# A nanobody against a bacterial plasmid maintenance system killer protein

The target is a bacterial plasmid maintenance system killer protein, and the binder is a 121-residue nanobody. The site spans several target strands and their neighboring loops. All structures and binding outcomes here are computed predictions, not measurements.

Target sequence: MNIYTEDEALIELLEEGCTNDKRYKKLPKDVIKGYIKAYNHLRAATRIEDLFRVGSLHYERLKGNLKDLESVRCTGRWRLIFKSSAIDGSLIITEIELIEISNHYGD

Starting nanobody: QVQLVETGGGLVQPGGSLRLSCTASGFTFRKYHMHWVRQAPGKGLEWLSSILWFSRTTSYADSVKGRFTISRDNAKNTLYLQMNSLQPDDTAVYFCARSYGAYFEDDVDYWGQGTQVTVSS

Backbone model:
């Protein structure tokens, strides 16, 4: 299973715990730790239901313009938005694209 | 100053095709998500399509999926909408919009002026 992103800031947060990108340079430290924890859960998953079983992740499929995307909780209102791809006709995850860390998720 | 300028609208017969362009200036285009929206006469705004800033993620409203294709050229600071199989109920003003975050409803901060598309015999 391959996890990738073209957003270098998301990679820097995983590798260095910080980034100079304006979107994320002021993230609270607990949000960064929550992101890394969420990332490790994504890495450990084989099937989509593995994400449901981790209750603290609060896995959801998104709606509206994000309807083909998914999210898990980092901490508080902060969520990691991503897209998973699976083997045709199965729930086995082959690829995850990391999209964004966002605090726009409501209740 | 941020500018979004839509071009490519016009009159087309049913079944026809148009390609809309949205030229962006005054900001780092490749770092923003982009959207197409339309407003038919006497109706509210309808979201049509989104493309995320790294161009691998696109989404479409059910009403246009399979007929419309969103794309972007970050080197030219230009957003596109290829519209095929146009029908009279596609008649509307078409707007591009940018957003700083992925959520169209919450994160749009600039809109273009719009371009008229009219589908009629």

Numbering runs sequentially along each chain, without an antibody scheme. At the start, the binder's second complementarity-determining region (CDR2) lies against target Glu6, Asp7, Glu97 and Ile99, while CDR3 covers Leu66, Ile81 and His104. Both loops, along with the framework, meet target Asn65.

## 1. His33Tyr, Ala102Ser and Asp106Glu

When His33Tyr, Ala102Ser and Asp106Glu are modeled together, the complex is destabilized relative to the start. Binder His33 originally hydrogen-bonds to target Glu100, the Ala102 backbone bonds to target Asn65 and Glu100, and Asp106 grazes target His104. The variant cannot be placed reliably, and no single mutation can be blamed.

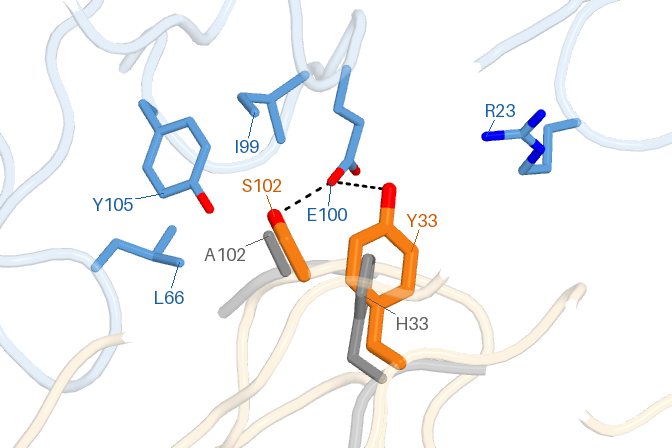
Ala102Ser and His33Tyr, with old side chains in gray, new ones in orange, and target residues including Leu66 and Glu100 in blue. In every panel, a dashed line is a polar contact in that particular model; the text counts only contacts that most of the models share.

## 2. Ser50Gly

Under Ser50Gly, predicted affinity moves downward. Ser50 in CDR2 hydrogen-bonds to target Asn65. The new contacts are uncertain, but loss of the hydroxyl is a plausible cause.

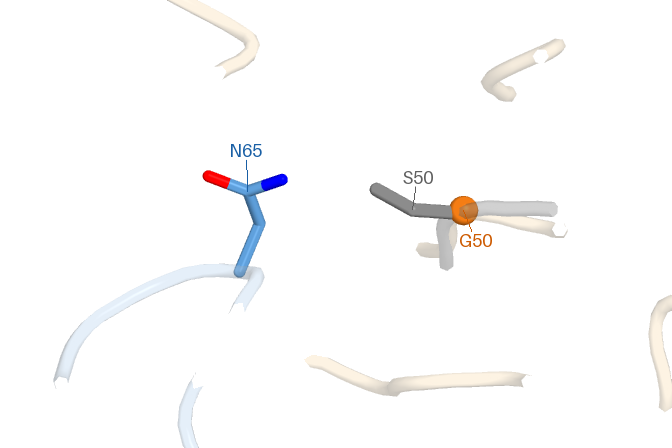
Ser50Gly beside target Asn65.

## 3. Tyr103Leu

For the binder carrying Tyr103Leu, predicted association is disfavored relative to the current lead, still the starting design. Tyr103 in CDR3 rests against target Leu66, Ile81 and His104. Leucine may cover this patch less fully, although its position is unresolved.

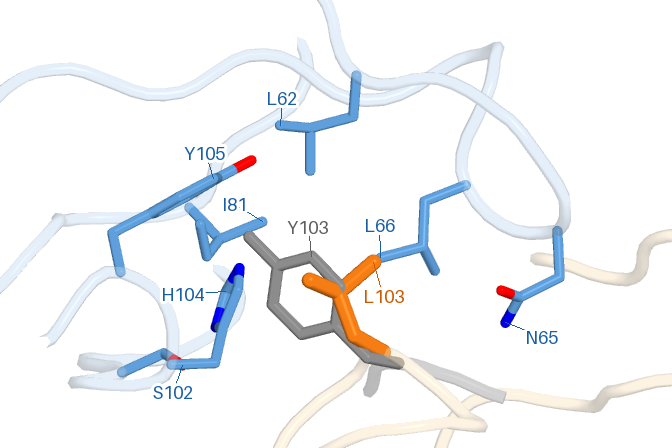
Tyr103Leu with target Leu66, Ile81 and His104.

## 4. Phe104Asn

With Phe104Asn, binding is expected to decrease. Binder Phe104 lies against target Asn65 and hydrogen-bonds to it through the backbone. No dependable structure emerges, but asparagine could offer the same backbone, which points to the missing ring.

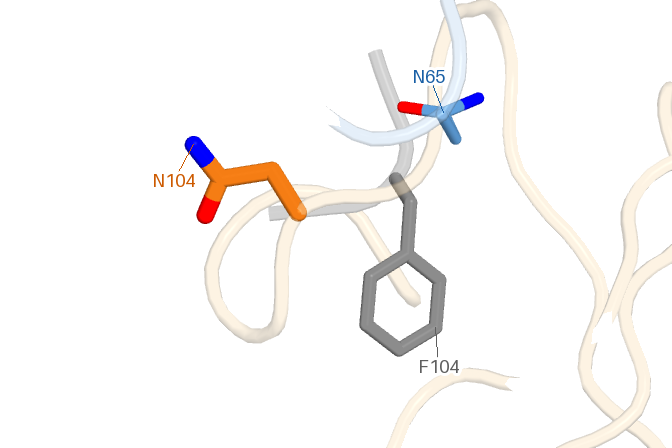
Phe104Asn, superimposed on the earlier design's pose, beside target Asn65.

## 5. Leu52Pro, Ser59Leu and Tyr103Met

According to the structural model, combining Leu52Pro, Ser59Leu and Tyr103Met decreases binding. In the current lead, Leu52 touches target Ile99, Ser59 hydrogen-bonds to the target Asn65 backbone, and Tyr103 covers the patch around target Leu66. The variant's arrangement is unclear; a constrained backbone, a lost hydroxyl or a lost ring could each contribute.

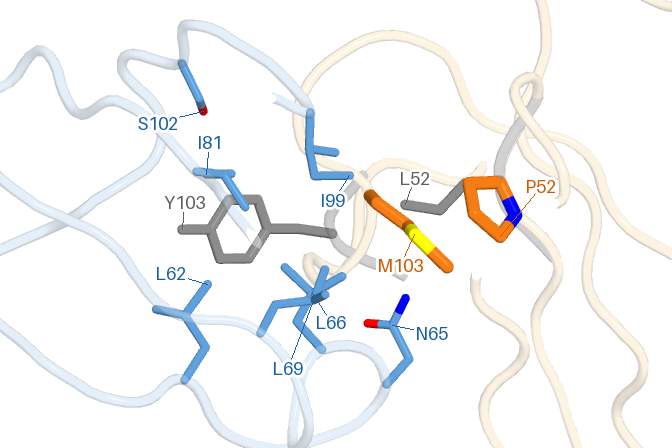
Tyr103Met and Leu52Pro, superimposed on the earlier design's pose, with target Leu66, Ile81 and Ile99.

## 6. Asp106Thr

When Asp106Thr is modeled, the complex is stabilized. The CDR3 aspartate only brushes target His104, whereas threonine settles against it. Removing a negative charge near target Asp107 may also help. This variant becomes the current lead.

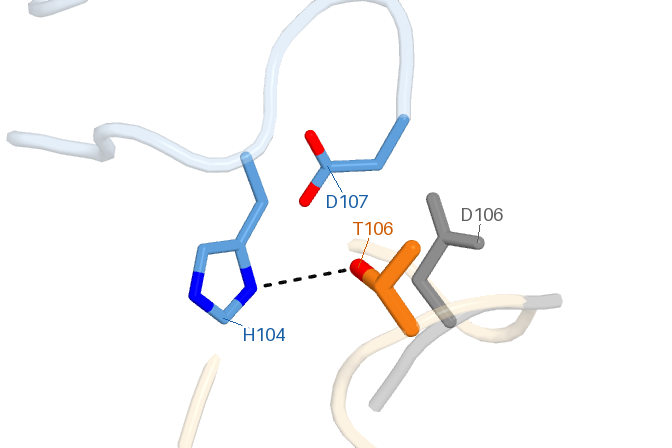
Asp106Thr with target His104 and Asp107.

## 7. Trp53Arg, Tyr100Leu and Phe104Tyr

Under Trp53Arg, Tyr100Leu and Phe104Tyr, predicted affinity moves sharply upward. In CDR2, Trp53 leans on target Asp7; arginine instead forms a salt bridge with target Glu100, despite lying against the like-charged target Arg23. Binder Leu100 meets Arg23 more fully than tyrosine does, and binder Tyr104 preserves the contacts with target Asn65. The salt bridge is a likely contributor, though this variant alone cannot apportion credit. All three mutations are carried forward.

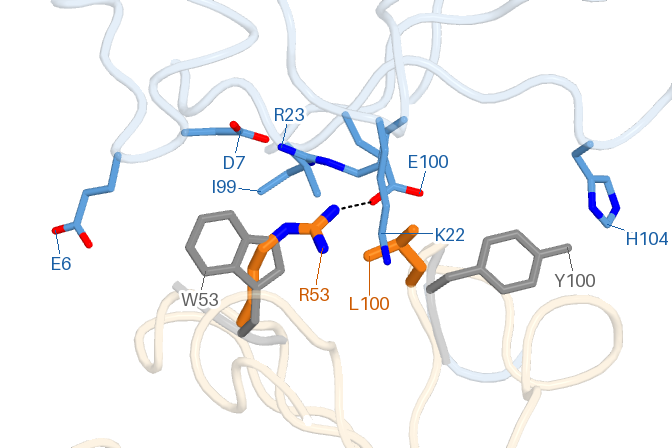
Trp53Arg and Tyr100Leu with target Asp7, Arg23 and Glu100.

## 8. Arg53Trp

For the binder carrying Arg53Trp, predicted association is strongly disfavored relative to the current lead. Restoring tryptophan removes the charge that pairs with target Glu100 and leaves no well-defined complex. This reversal isolates position 53, suggesting that arginine supplies much of the preceding gain.

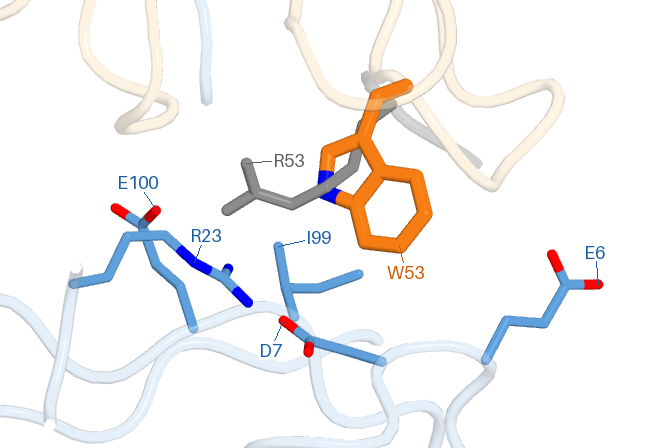
Arg53Trp with target Asp7, Arg23 and Glu100.

## 9. Tyr32Asp, Arg53Lys and Leu100Glu

Once Tyr32Asp, Arg53Lys and Leu100Glu are introduced, binding is expected to decrease greatly. Position 32 in CDR1 trades a hydrogen bond to target Lys22 for a salt bridge with Arg23, and binder Lys53 pairs with target Asp7 and Glu100. However, the new glutamate scarcely reaches Arg23, and binder Tyr103 loses contact with target Ile81 and His104. Lost packing may outweigh the added ion pairs.

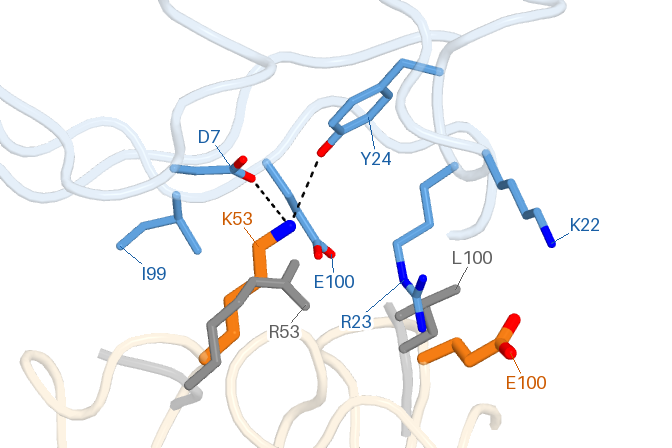
Arg53Lys and Leu100Glu with target Asp7, Lys22, Arg23 and Glu100.

## 10. Tyr103Phe

According to the structural model, Tyr103Phe decreases binding. Phenylalanine retains contact with target Leu66, Ile81 and His104 and adds Leu62 and Tyr105. These contacts do not explain the decline, which suggests a role for the tyrosine hydroxyl.

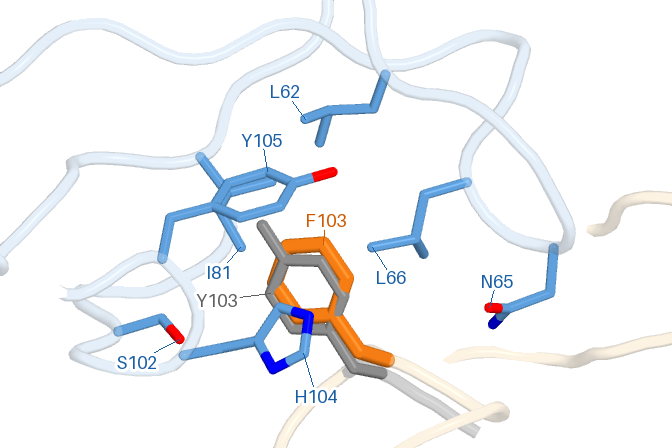
Tyr103Phe with target Leu62, Leu66, Ile81, His104 and Tyr105.

## 11. Thr57Gln

When Thr57Gln is modeled, the stability of the complex is essentially unaffected. Glutamine keeps this CDR2 position against target Leu69, reaches Lys83 and hydrogen-bonds to Glu97, while binder Leu52 parts from target Ile99. The changes may offset each other, and the current lead keeps threonine.

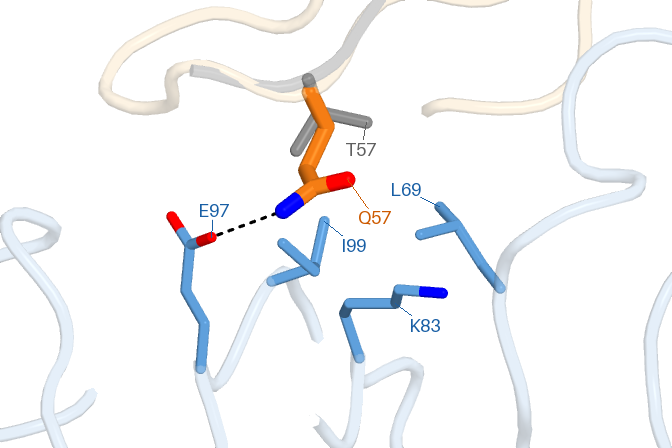
Thr57Gln with target Leu69, Lys83, Glu97 and Ile99.

## 12. Arg53Tyr

Under Arg53Tyr, computed affinity falls steeply. Tyrosine touches and hydrogen-bonds to target Asp7 but cannot replace the salt bridge to Glu100, and binder Tyr103 loses target Ile81. New hydrogen bonds elsewhere do not compensate. As with tryptophan, a neutral ring appears to suit this acidic patch less well than arginine.

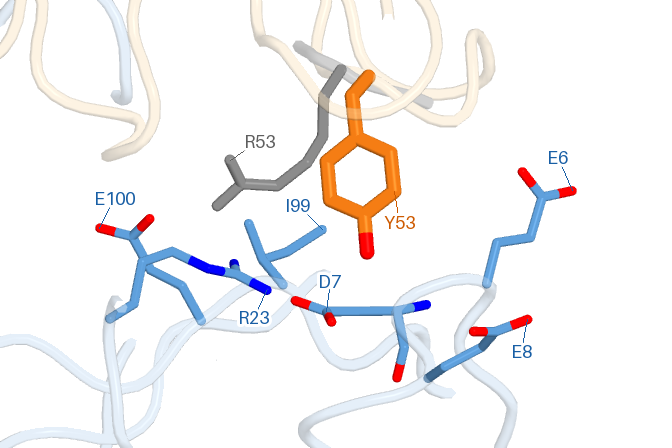
Arg53Tyr with target Asp7, Arg23 and Glu100.

## 13. Tyr32Phe, Tyr103Arg and Asp107Glu

For the binder carrying Tyr32Phe, Tyr103Arg and Asp107Glu, modeled association is disfavored. Binder Phe32 lacks the hydrogen bond to target Lys22, and Arg103 gives up target Leu66, Ile81 and His104 for Tyr105. Binder position 107, previously near the target's own Asp107, now touches target His104. The tyrosine losses may dominate, but the effects cannot be separated.

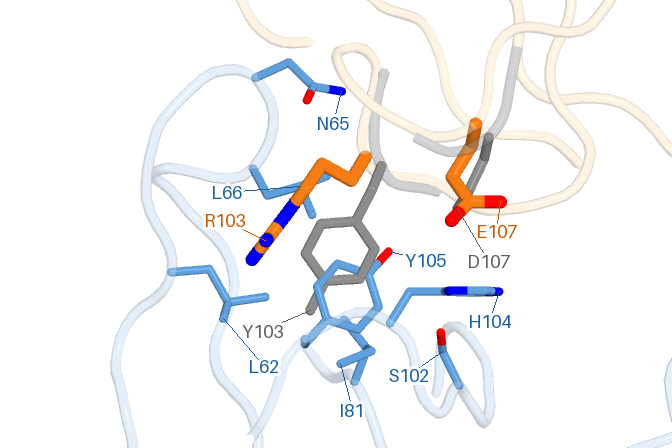
Tyr103Arg and Asp107Glu with target Leu66, His104 and Tyr105.

## 14. Tyr104Gln

With Tyr104Gln, binding is expected to fall far below that of the current lead. Binder Tyr104 holds target Asn65 through packing and a backbone hydrogen bond; the glutamine's contacts cannot be assigned. Together with Phe104Asn, this suggests that an amide is a poor substitute for a ring here.

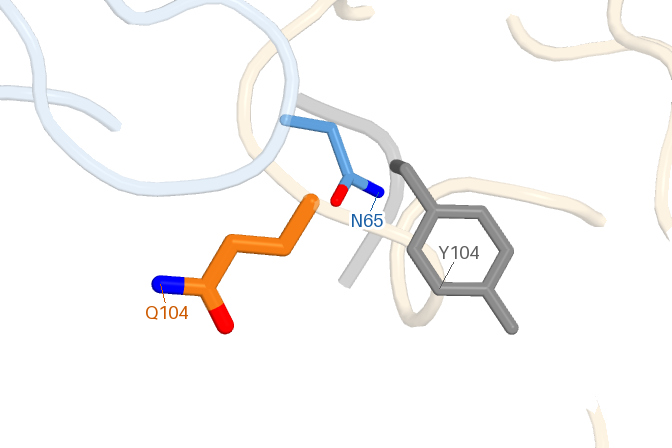
Tyr104Gln beside target Asn65.

## 15. Arg56Glu

According to the structural model, Arg56Glu greatly decreases binding. Arg56 in CDR2 hydrogen-bonds to target Tyr4, whereas glutamate finds no lasting partner. Binder His33, Arg53 and Ala102 also lose contacts with target Glu100, with Arg53 turning to target Asp7. Repulsion from the acidic surface probably unsettles the wider interface.

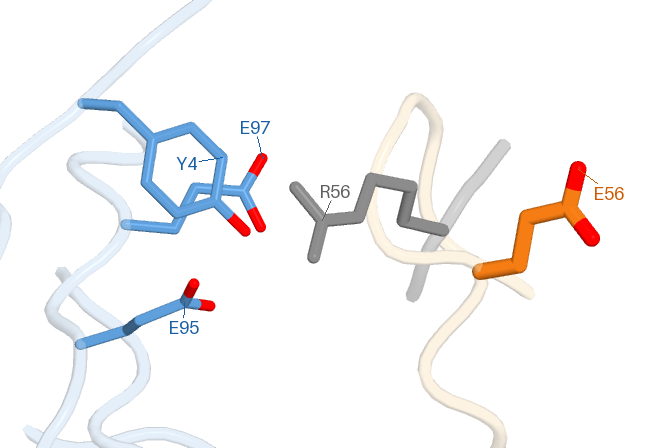
Arg56Glu with target Tyr4, Glu95 and Glu97.

## 16. Phe54Asn

When Phe54Asn is modeled, the complex is stabilized. The CDR2 phenylalanine lies against target Glu6 and Asp7; asparagine instead hydrogen-bonds to Glu97. Binder Arg56 gains salt bridges with target Glu6 and Glu97, although Leu52 loses target Ile99. A small polar residue seems to suit these carboxylates and may give the arginine room. This variant becomes the current lead.

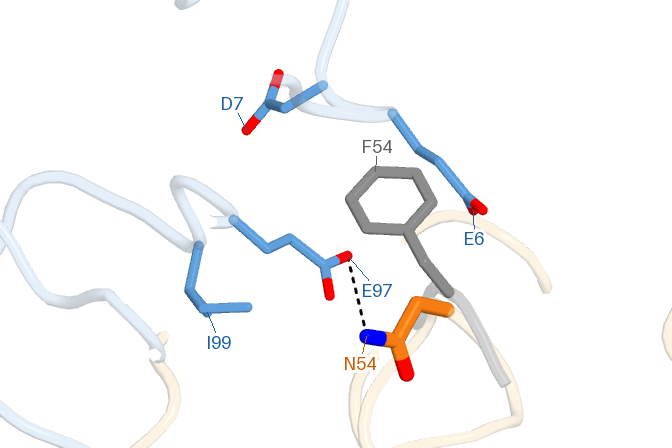
Phe54Asn with target Glu6, Asp7, Glu97 and Ile99.

## 17. Ser59His

Under Ser59His, predicted affinity drops markedly. Binder Ser59 fits against target Asn65 and hydrogen-bonds to its backbone. Histidine may be too bulky for this space, though the variant's geometry is too uncertain to confirm that.

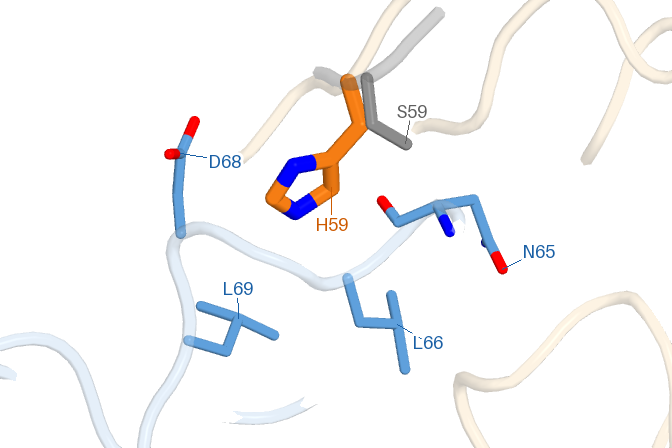
Ser59His with target Asn65, Leu66, Asp68 and Leu69.

## What the target favors

The best design is variant 16, which carries Trp53Arg, Phe54Asn, Tyr100Leu, Phe104Tyr and Asp106Thr and is predicted to bind far better than the start.

Final nanobody: QVQLVETGGGLVQPGGSLRLSCTASGFTFRKYHMHWVRQAPGKGLEWLSSILRNSRTTSYADSVKGRFTISRDNAKNTLYLQMNSLQPDDTAVYFCARSLGAYYETDVDYWGQGTQVTVSS

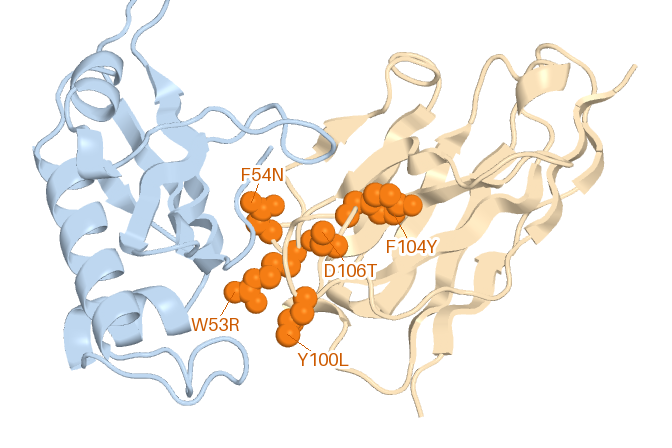
The final complex, with the target in pale blue, the binder in pale orange and side chains that differ from the start as orange spheres.

Opposite the target's acidic Glu6, Asp7, Glu97 and Glu100, the predictions favor a positive, polar CDR2, with arginine at binder positions 53 and 56 and asparagine at 54. In the final complex, Arg53 pairs with target Asp7, while binder His33 and Ala102 hold target Glu100.

Around target Asn65, they favor small hydrogen-bonding serines at binder positions 50 and 59 and an aromatic ring at 104. Tyrosine is the preferred residue among those tried at binder position 103, where it covers target Leu66 and Ile81 and, in the final design, hydrogen-bonds to the His104 backbone. Binder Thr106 adds packing against the same histidine.

The predictions disfavor aromatic residues at binder position 53, negative charge at 56, glycine at 50, bulk at 59 and amides at 104. Extra contacts alone do not ensure stronger predicted binding, particularly when existing packing is lost.